# Designing an antibody Fv against a TRASH domain

The target is a TRASH domain-containing protein from Acidobacteriota.

Target sequence: MLHAALLTLAVLAAPAAPKAKPATNTLDPVCKMKVEPKWASVTVRGQEYKVCSKHCATSMEKNPDKYLNQDGSVKAEKK

Starting Fv, numbered sequentially along each chain: VH: EVQLVESGGGLVQPGGSLRLSCAASGLTISDNWMSWVRQAPGKGLEWVSVFYHDGGTHNADSVKGRFTISRDNSKNTLYLQMNSLRAEDTAVYYCARDQGPYGMDVWGQGTTVTVSS VL: DIQMTQSPSSLSASVGDRVTITCRASQSVGERLNWYQQKPGKAPKLLIYAASRLQSGVPSRFSGSGSGTDFTLTISSLQPEDFAIYYCQESNFDTDPRTFGPGTKVDIK

Backbone model:
């Protein structure tokens, strides 16, 4: 299923599992672009994250620990 | 000042190979999505390939299996390896910073590839 | 794949005219539609992104509108430096290919 399935509210309607927490991130965890309100989300470990594209959604699913701290916060950009 | 400079274009026979380079200054290619876009003589723009900042890539169907996008972060340089070239690959090739949903906001001036007998 | 069309394919206009160029996508792209200007022998230049947002450094006579499948670029008062080819381009969330429209040439009358 595309992460867009989560984008179309399937998470809210389909499963008996606890509803994922709404996104609070201000930057896309992968590309670090500033989040727009209309962007779709990907769910990782019960938390939604707004992402700019299918590429970023897929990267979050494949390797979430590359982009997220253990507490689910988005890793700071290293300079 | 942000600048992208392409090089490596030239005349090549069908079936041949070329490697294009795009040297960046004022931006770090490993922090950005980078794309190649081409334009055949008298024709419109065609997206060719993207290198995502995190290492993923994607090619247009028209070049899949023949072209390979790559980068060397230590040289701040993007590459396009073009193999099995065809007459229809004749174009000016641009590299661009790709902002995903927000378009391509920095472009080089292009390098010309001519595939002819 | 998304097919993009532009109308008209070319037009002639006088300095000071209001110019409107349209772009149509074969399926909805939301607001993920960008506009570029290209002058002869030069690289494209981003004018409008996300359907209606003006890129930094672009004159305010340029504006964009639309969502879904139908989009418009408007030049409110054409200037001599605006004679160029204009391309629309989609960057839809679900597609990796970034499809450009075929272009609209704007010439001086």
């Amino acid at each position: 299923m595309l992460h867009a399935a989560l984008l179309t509210l399937a998470v809210l309607a389909a499963p008996a599992a606890p509803k994922a927490k709404p996104a609070t991130n201000t930057l896309d965890p992968v590309c670090k672009m500033k989040v727009e309100p209309k962007w779709a989300s990907v769910t990782v470990r019960g938390q939604e994250y707004k992402v700019c594209s299918k590429h970023c959604a897929t990267s979050m699913e494949k390797n979430p620990d590359k982009y997220l701290n253990q507490d689910g916060s988005v890793k700071a950009e290293k300079k | 000042e942000v600048q992208l400079v392409e090089s490596g274009g030239g005349l090549v026979q069908p079936g041949g190979s070329l490697r294009l380079s795009c040297a960046a200054s004022g931006l770090t290619i490993s922090d950005n999505w980078m794309s190649w876009v081409r334009q055949a003589p008298g024709k419109g723009l065609e997206w060719v390939s993207v290198f995502y900042h995190d290492g993923g890539t994607h090619n247009a169907d028209s070049v899949k299996g023949r072209f390979t996008i790559s980068r060397d972060n230590s040289k701040n340089t993007l590459y396009l390896q073009m193999n099995s070239l065809r007459a229809e690959d004749t174009a000016v090739y641009y590299c661009a910073r790709d902002q995903g949903p927000y378009g391509m906001d920095v472009w080089g001036q292009g390098t010309t590839v001519t595939v002819s007998s | 794949d998304i097919q993009m069309t532009q109308s008209p394919s070319s037009l002639s206009a006088s300095v000071g005219d209001r110019v409107t160029i349209t772009c149509r996508a074969s399926q909805s792209v939301g607001e993920r539609l960008n506009w570029y200007q290209q002058k002869p022998g030069k690289a494209p230049k981003l004018l409008i992104y996300a359907a209606s947002r003006l890129q930094s450094g672009v004159p305010s006579r340029f504006s964009g509108s639309g969502s879904g499948t139908d989009f418009t670029l408007t030049i409110s008062s054409l200037q001599p430096e605006d004679f160029a080819i204009y391309y629309c381009q989609e960057s839809n969330f679900d597609t990796d290919p970034r499809t450009f429209g075929p272009g609209t040439k704007v010439d001086i009358k």

All structures, and all effects of mutations on binding, are computed rather than measured.

## Heavy CDR2 and the CDR3 loops

The first mutant, heavy D54A, is far less likely to bind than the starting design, by the model. The aspartate, in heavy CDR2, hydrogen-bonds to target H55, S59 and Y67. Alanine's methyl group cannot make these bonds, which probably explains why the mutant has no reliable binding orientation.

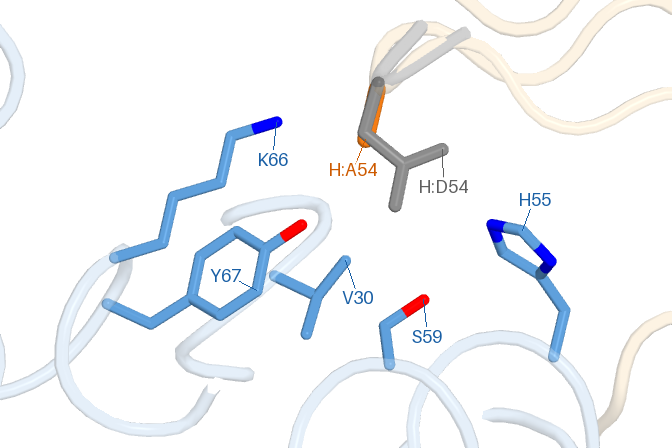
Heavy D54A is overlaid on the earlier pose, with the old side chain gray, the new one orange, and target V30, H55, S59, K66 and Y67 blue. In every panel, a dashed line is a polar contact in that particular model; the text follows the consensus of the predictions, so the two can differ.

Heavy Y102L + light R32H is predicted to be severely damaging. The tyrosine, in heavy CDR3, lies against target E36 and W39 and hydrogen-bonds to the glutamate, while the arginine, in light CDR1, bonds to the backbone of target C52. Leucine lacks a hydroxyl and histidine has a shorter reach, so either could be responsible. The mutant complex is too uncertain to interpret.

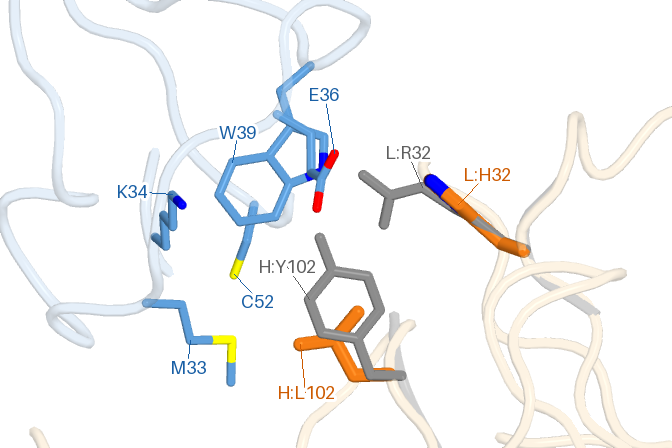
Heavy Y102L + light R32H is overlaid on the earlier pose beside target M33, K34, E36, W39 and C52.

Heavy P101S + light D94H, which alters both CDR3 loops, is far inferior by the score. The proline rests on target C52, whereas the aspartate only grazes target K54. Serine may loosen a loop that proline stiffens, but the mutant cannot be placed confidently and neither mutation is tested alone.

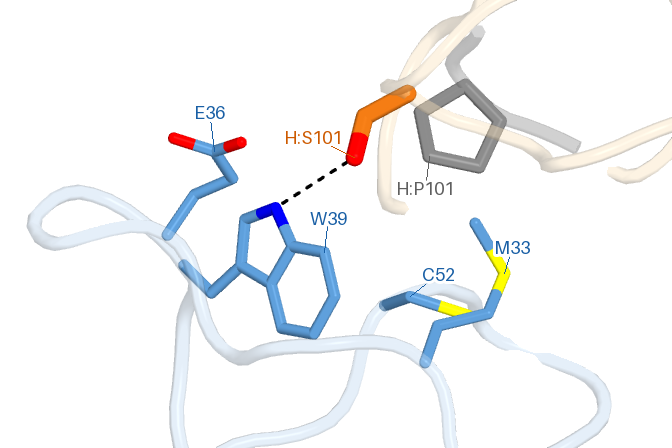
Heavy P101S is shown with target M33, E36, W39 and C52.

Heavy H53N + light D94W is predicted to be advantageous. In heavy CDR2, asparagine keeps the histidine's hydrogen bond to the backbone of target V30 but gives up its packing against target V30 and C31. The tryptophan spreads over target A40, S53, K54 and A57, where aspartate made almost no contact. Heavy D54 also gains packing against target V30 and Y67 and a backbone hydrogen bond with target K66. The added surface plausibly helps, although the credit belongs to the pair. Both mutations are carried forward in the incumbent, the best design so far.

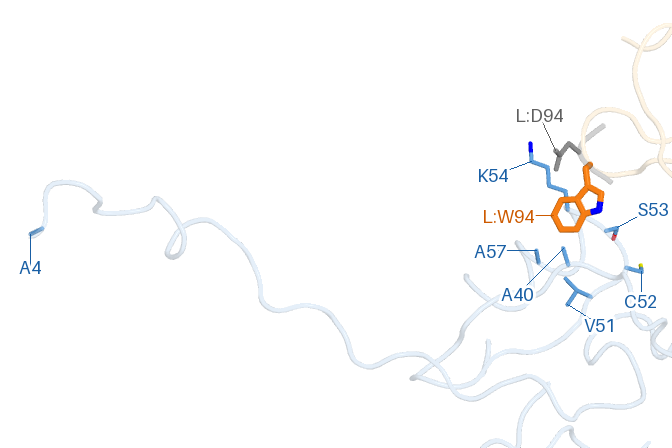
Light D94W is shown with target residues including A40, S53, K54 and A57.

## The heavy chain around target H55

With heavy Y52S, the Fv is much less likely to bind than the incumbent, by the model. This CDR2 tyrosine leans on H55, in a target helix. Serine is probably too small to replace the ring's contact, and no dependable complex emerges.

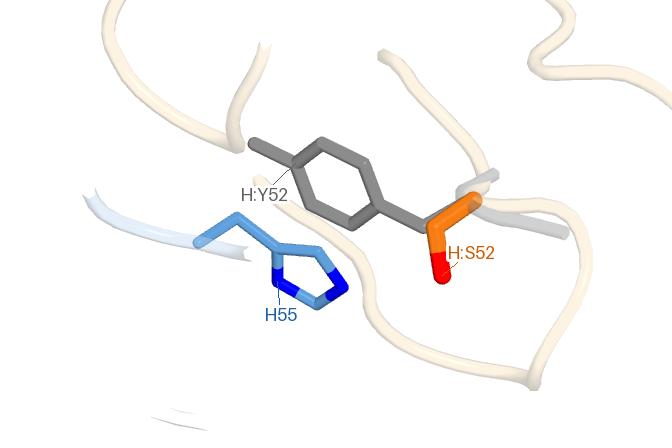
Heavy Y52S is superimposed on the earlier pose next to target H55.

Heavy D54N + heavy P101M is predicted to be highly damaging. In the incumbent, the aspartate hydrogen-bonds to target H55, S59 and Y67, and the proline touches target C52. Asparagine preserves the aspartate's shape but removes its charge and turns an acceptor into a donor, while methionine frees the backbone and adds bulk. Either might explain why the binding orientation becomes uncertain.

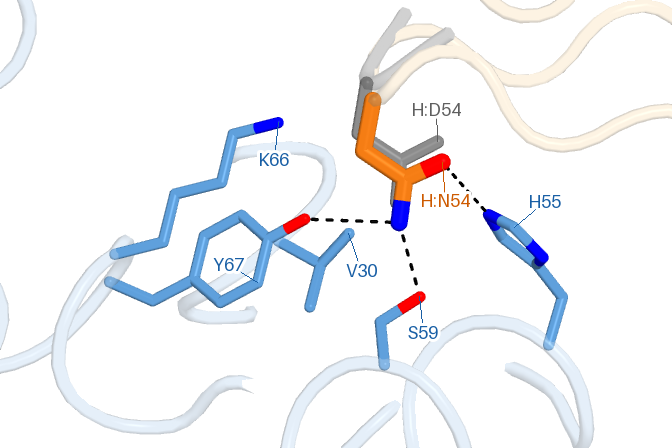
Heavy D54N appears among target V30, H55, S59, K66 and Y67.

By the score, heavy D54L is far inferior. Leucine branches much as aspartate does and could in principle pack against target V30, H55 and Y67, but its side chain forms no hydrogen bonds. The mutant finds no convincing placement. Together with the alanine result, this suggests that the site needs polar partners.

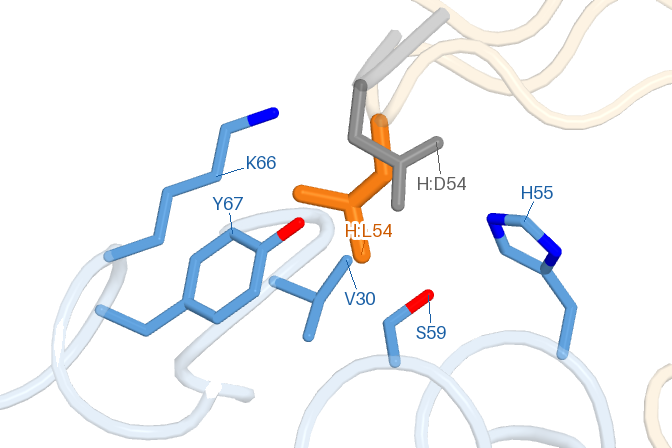
Heavy D54L is laid onto the earlier pose near target V30, H55, S59, K66 and Y67.

Heavy W33Y + heavy D54Y is also far less likely to bind, by the model. The tryptophan, in heavy CDR1, covers target C31, C52 and C56, and tyrosine offers these cysteines a smaller face. At heavy position 54, a bulky ring probably cannot reproduce the aspartate's hydrogen bonds. The resulting complex is unreliable, and the two effects cannot be separated.

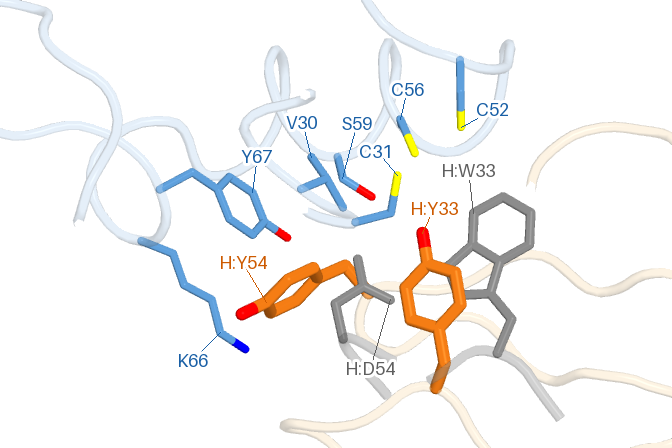
Heavy W33Y + heavy D54Y is shown with target V30, C31, C52, C56, S59, K66 and Y67.

Heavy Y52I is predicted to be very damaging. Isoleucine puts a branched hydrocarbon in place of the ring that meets target H55, and the orientation again becomes doubtful. Since neither a small polar residue nor an aliphatic one serves, the histidine seems to favor a flat aromatic neighbor.

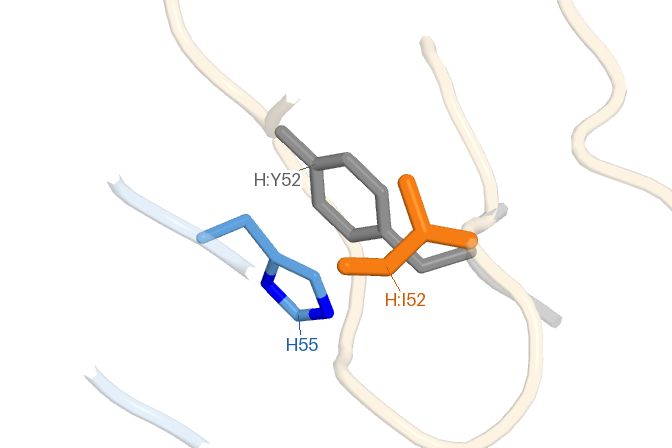
Heavy Y52I is overlaid on the earlier pose beside target H55.

## The patch around target E36 and W39

Heavy Y102G is greatly inferior to the incumbent by the score. Tyrosine packs against target E36 and W39, whereas glycine keeps no lasting contact. Heavy D54 also loses contacts with target H55, K66 and Y67, which suggests that removing the ring disturbs the fit beyond CDR3.

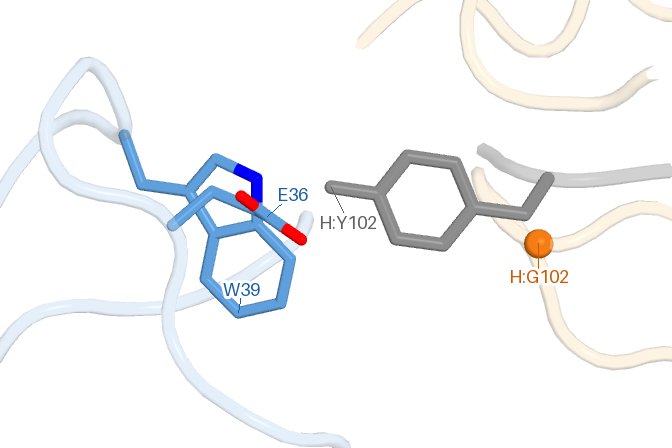
Heavy Y102G is shown with target E36 and W39.

Light R53Y + light W94M is predicted to be strongly damaging. The arginine, in light CDR2, forms a salt bridge with target E36, which the neutral tyrosine hardly reaches. Methionine only brushes target K54, giving up the tryptophan's broad coverage. New contacts elsewhere, including heavy P101 against target W39, apparently do not compensate for the combined losses.

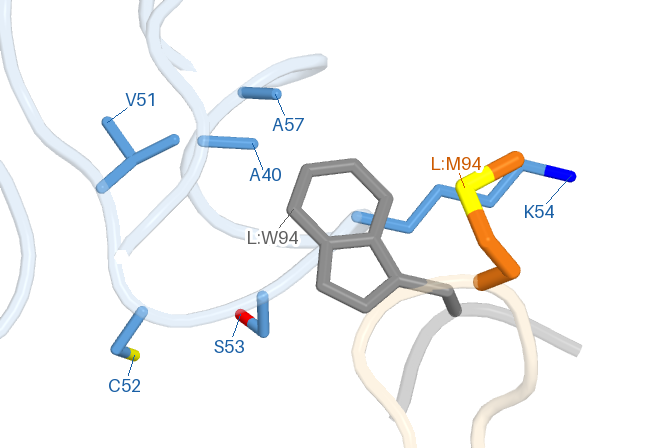
Light W94M is shown with target A40, V51, C52, S53, K54 and A57.

By the model, heavy P101R is less likely to bind, a milder setback than the preceding ones. Arginine trades the proline's contact with target C52 for one with target W39. Meanwhile, light E31 loses its salt bridge to target K38, and heavy Y102 its packing against target E36. The long, positive side chain may unsettle its neighbors.

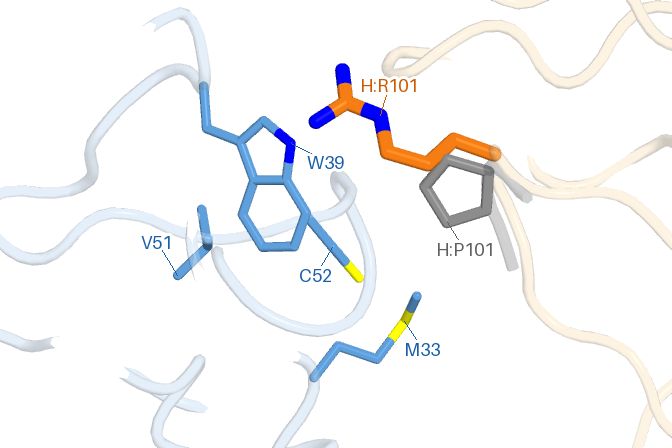
Heavy P101R appears with target M33, W39, V51 and C52.

Heavy Y102W is superior by the score. Tryptophan retains the packing against target E36 and W39, extends it to target M33 and K34, and hydrogen-bonds to that lysine's backbone. A larger ring bearing an NH donor appears to suit this patch. Heavy N53 and P101 gain contacts with target C31 and W39, respectively, although heavy D54 loses its bond to target K66 and its packing against target Y67. This mutant becomes the incumbent.

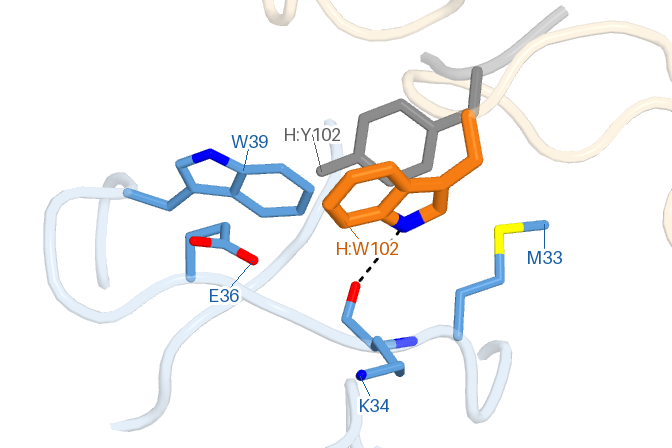
Heavy Y102W is shown with target M33, K34, E36 and W39.

At the same position, heavy W102D is predicted to be severely damaging. Aspartate removes the ring that spans the patch and would bring a negative charge near target E36. No trustworthy complex results, so lost packing and repulsion remain inferences.

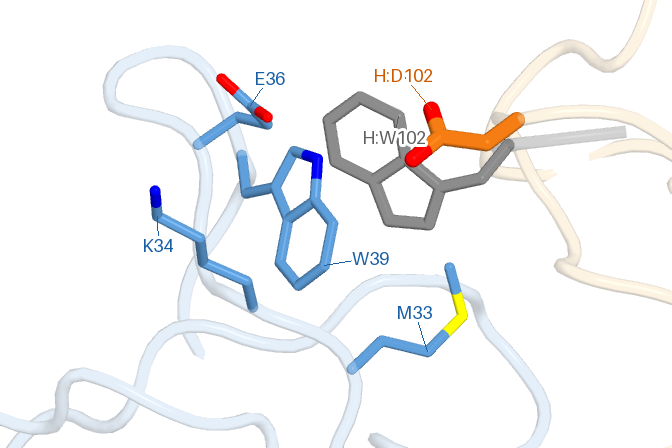
Heavy W102D is shown with target M33, K34, E36 and W39.

## The light-chain loops

Light P97V, in CDR3, is more likely to bind than the incumbent, by the model. Neither proline nor valine makes a persistent contact with the target. Elsewhere, heavy Q99 gains packing against target M33, and heavy P101 loses it against target C52. These contacts do not clearly explain the gain, which may come from a change in loop shape. The valine joins the incumbent.

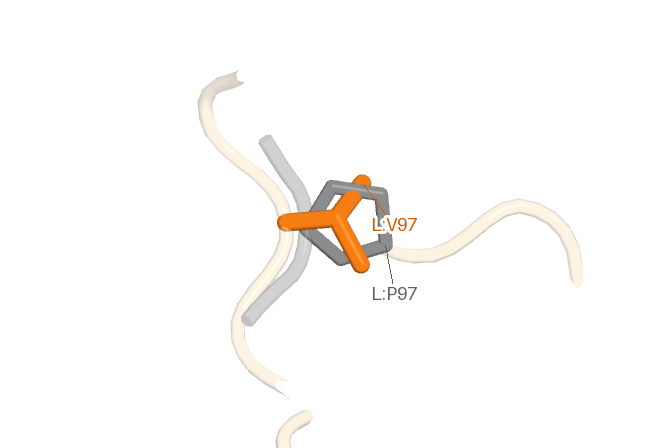
Light P97V is shown with no target residue near enough to draw.

Light R32T is far inferior by the score. Arginine reaches from CDR1 to the backbone of target C52, but threonine makes no sustained contact. Heavy N53 also loses its hydrogen bond to target V30, and light F93 its packing against target K54. A long hydrogen-bond donor may therefore help seat both chains, a reading consistent with the earlier mutant containing light R32H.

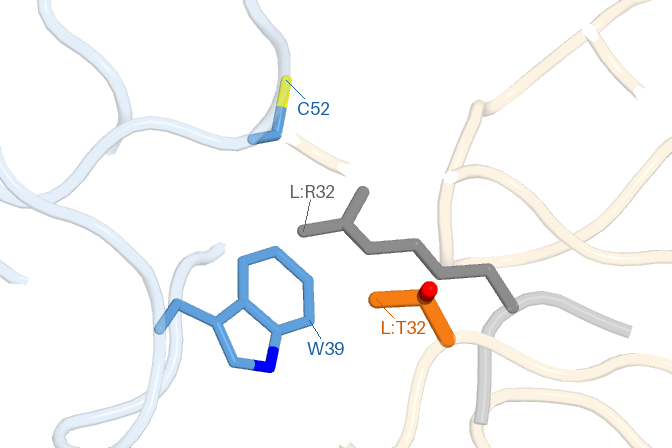
Light R32T is shown with target W39 and C52.

## The interface as a whole

The best design carries heavy H53N + heavy Y102W + light D94W + light P97V. By the model, it is far more likely to bind than the starting Fv, and its interface is predicted with confidence.

Final sequence: VH: EVQLVESGGGLVQPGGSLRLSCAASGLTISDNWMSWVRQAPGKGLEWVSVFYNDGGTHNADSVKGRFTISRDNSKNTLYLQMNSLRAEDTAVYYCARDQGPWGMDVWGQGTTVTVSS VL: DIQMTQSPSSLSASVGDRVTITCRASQSVGERLNWYQQKPGKAPKLLIYAASRLQSGVPSRFSGSGSGTDFTLTISSLQPEDFAIYYCQESNFWTDVRTFGPGTKVDIK

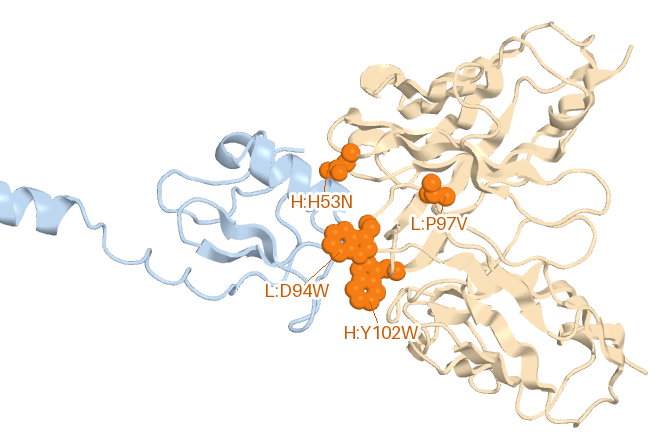
The final complex shows the target in pale blue, the Fv in pale orange and the mutated side chains as orange spheres.

The predictions favor aromatic surfaces combined with well-placed polar groups. Single mutants give the clearest support to a large aromatic, preferably tryptophan, at heavy 102, a tyrosine at heavy 52 against target H55, an aspartate at heavy 54 bonding to target H55 and S59, and an arginine at light 32 reaching the backbone of target C52. Valine is preferred to proline at light 97, despite making no steady contact.

Heavy N53 and light W94 are supported only as a pair, and in the final complex that tryptophan packs against target K54 alone. The modelled contacts also argue for keeping heavy W33 over the target cysteines, light F93 along target V51 to K54, and the salt bridges from light E31 and R53 to target K38 and E36, respectively.

The predictions disfavor small or aliphatic replacements at heavy 52, nonpolar residues at heavy 54, arginine at heavy 101, loss of the ring at heavy 102, and a shorter side chain at light 32.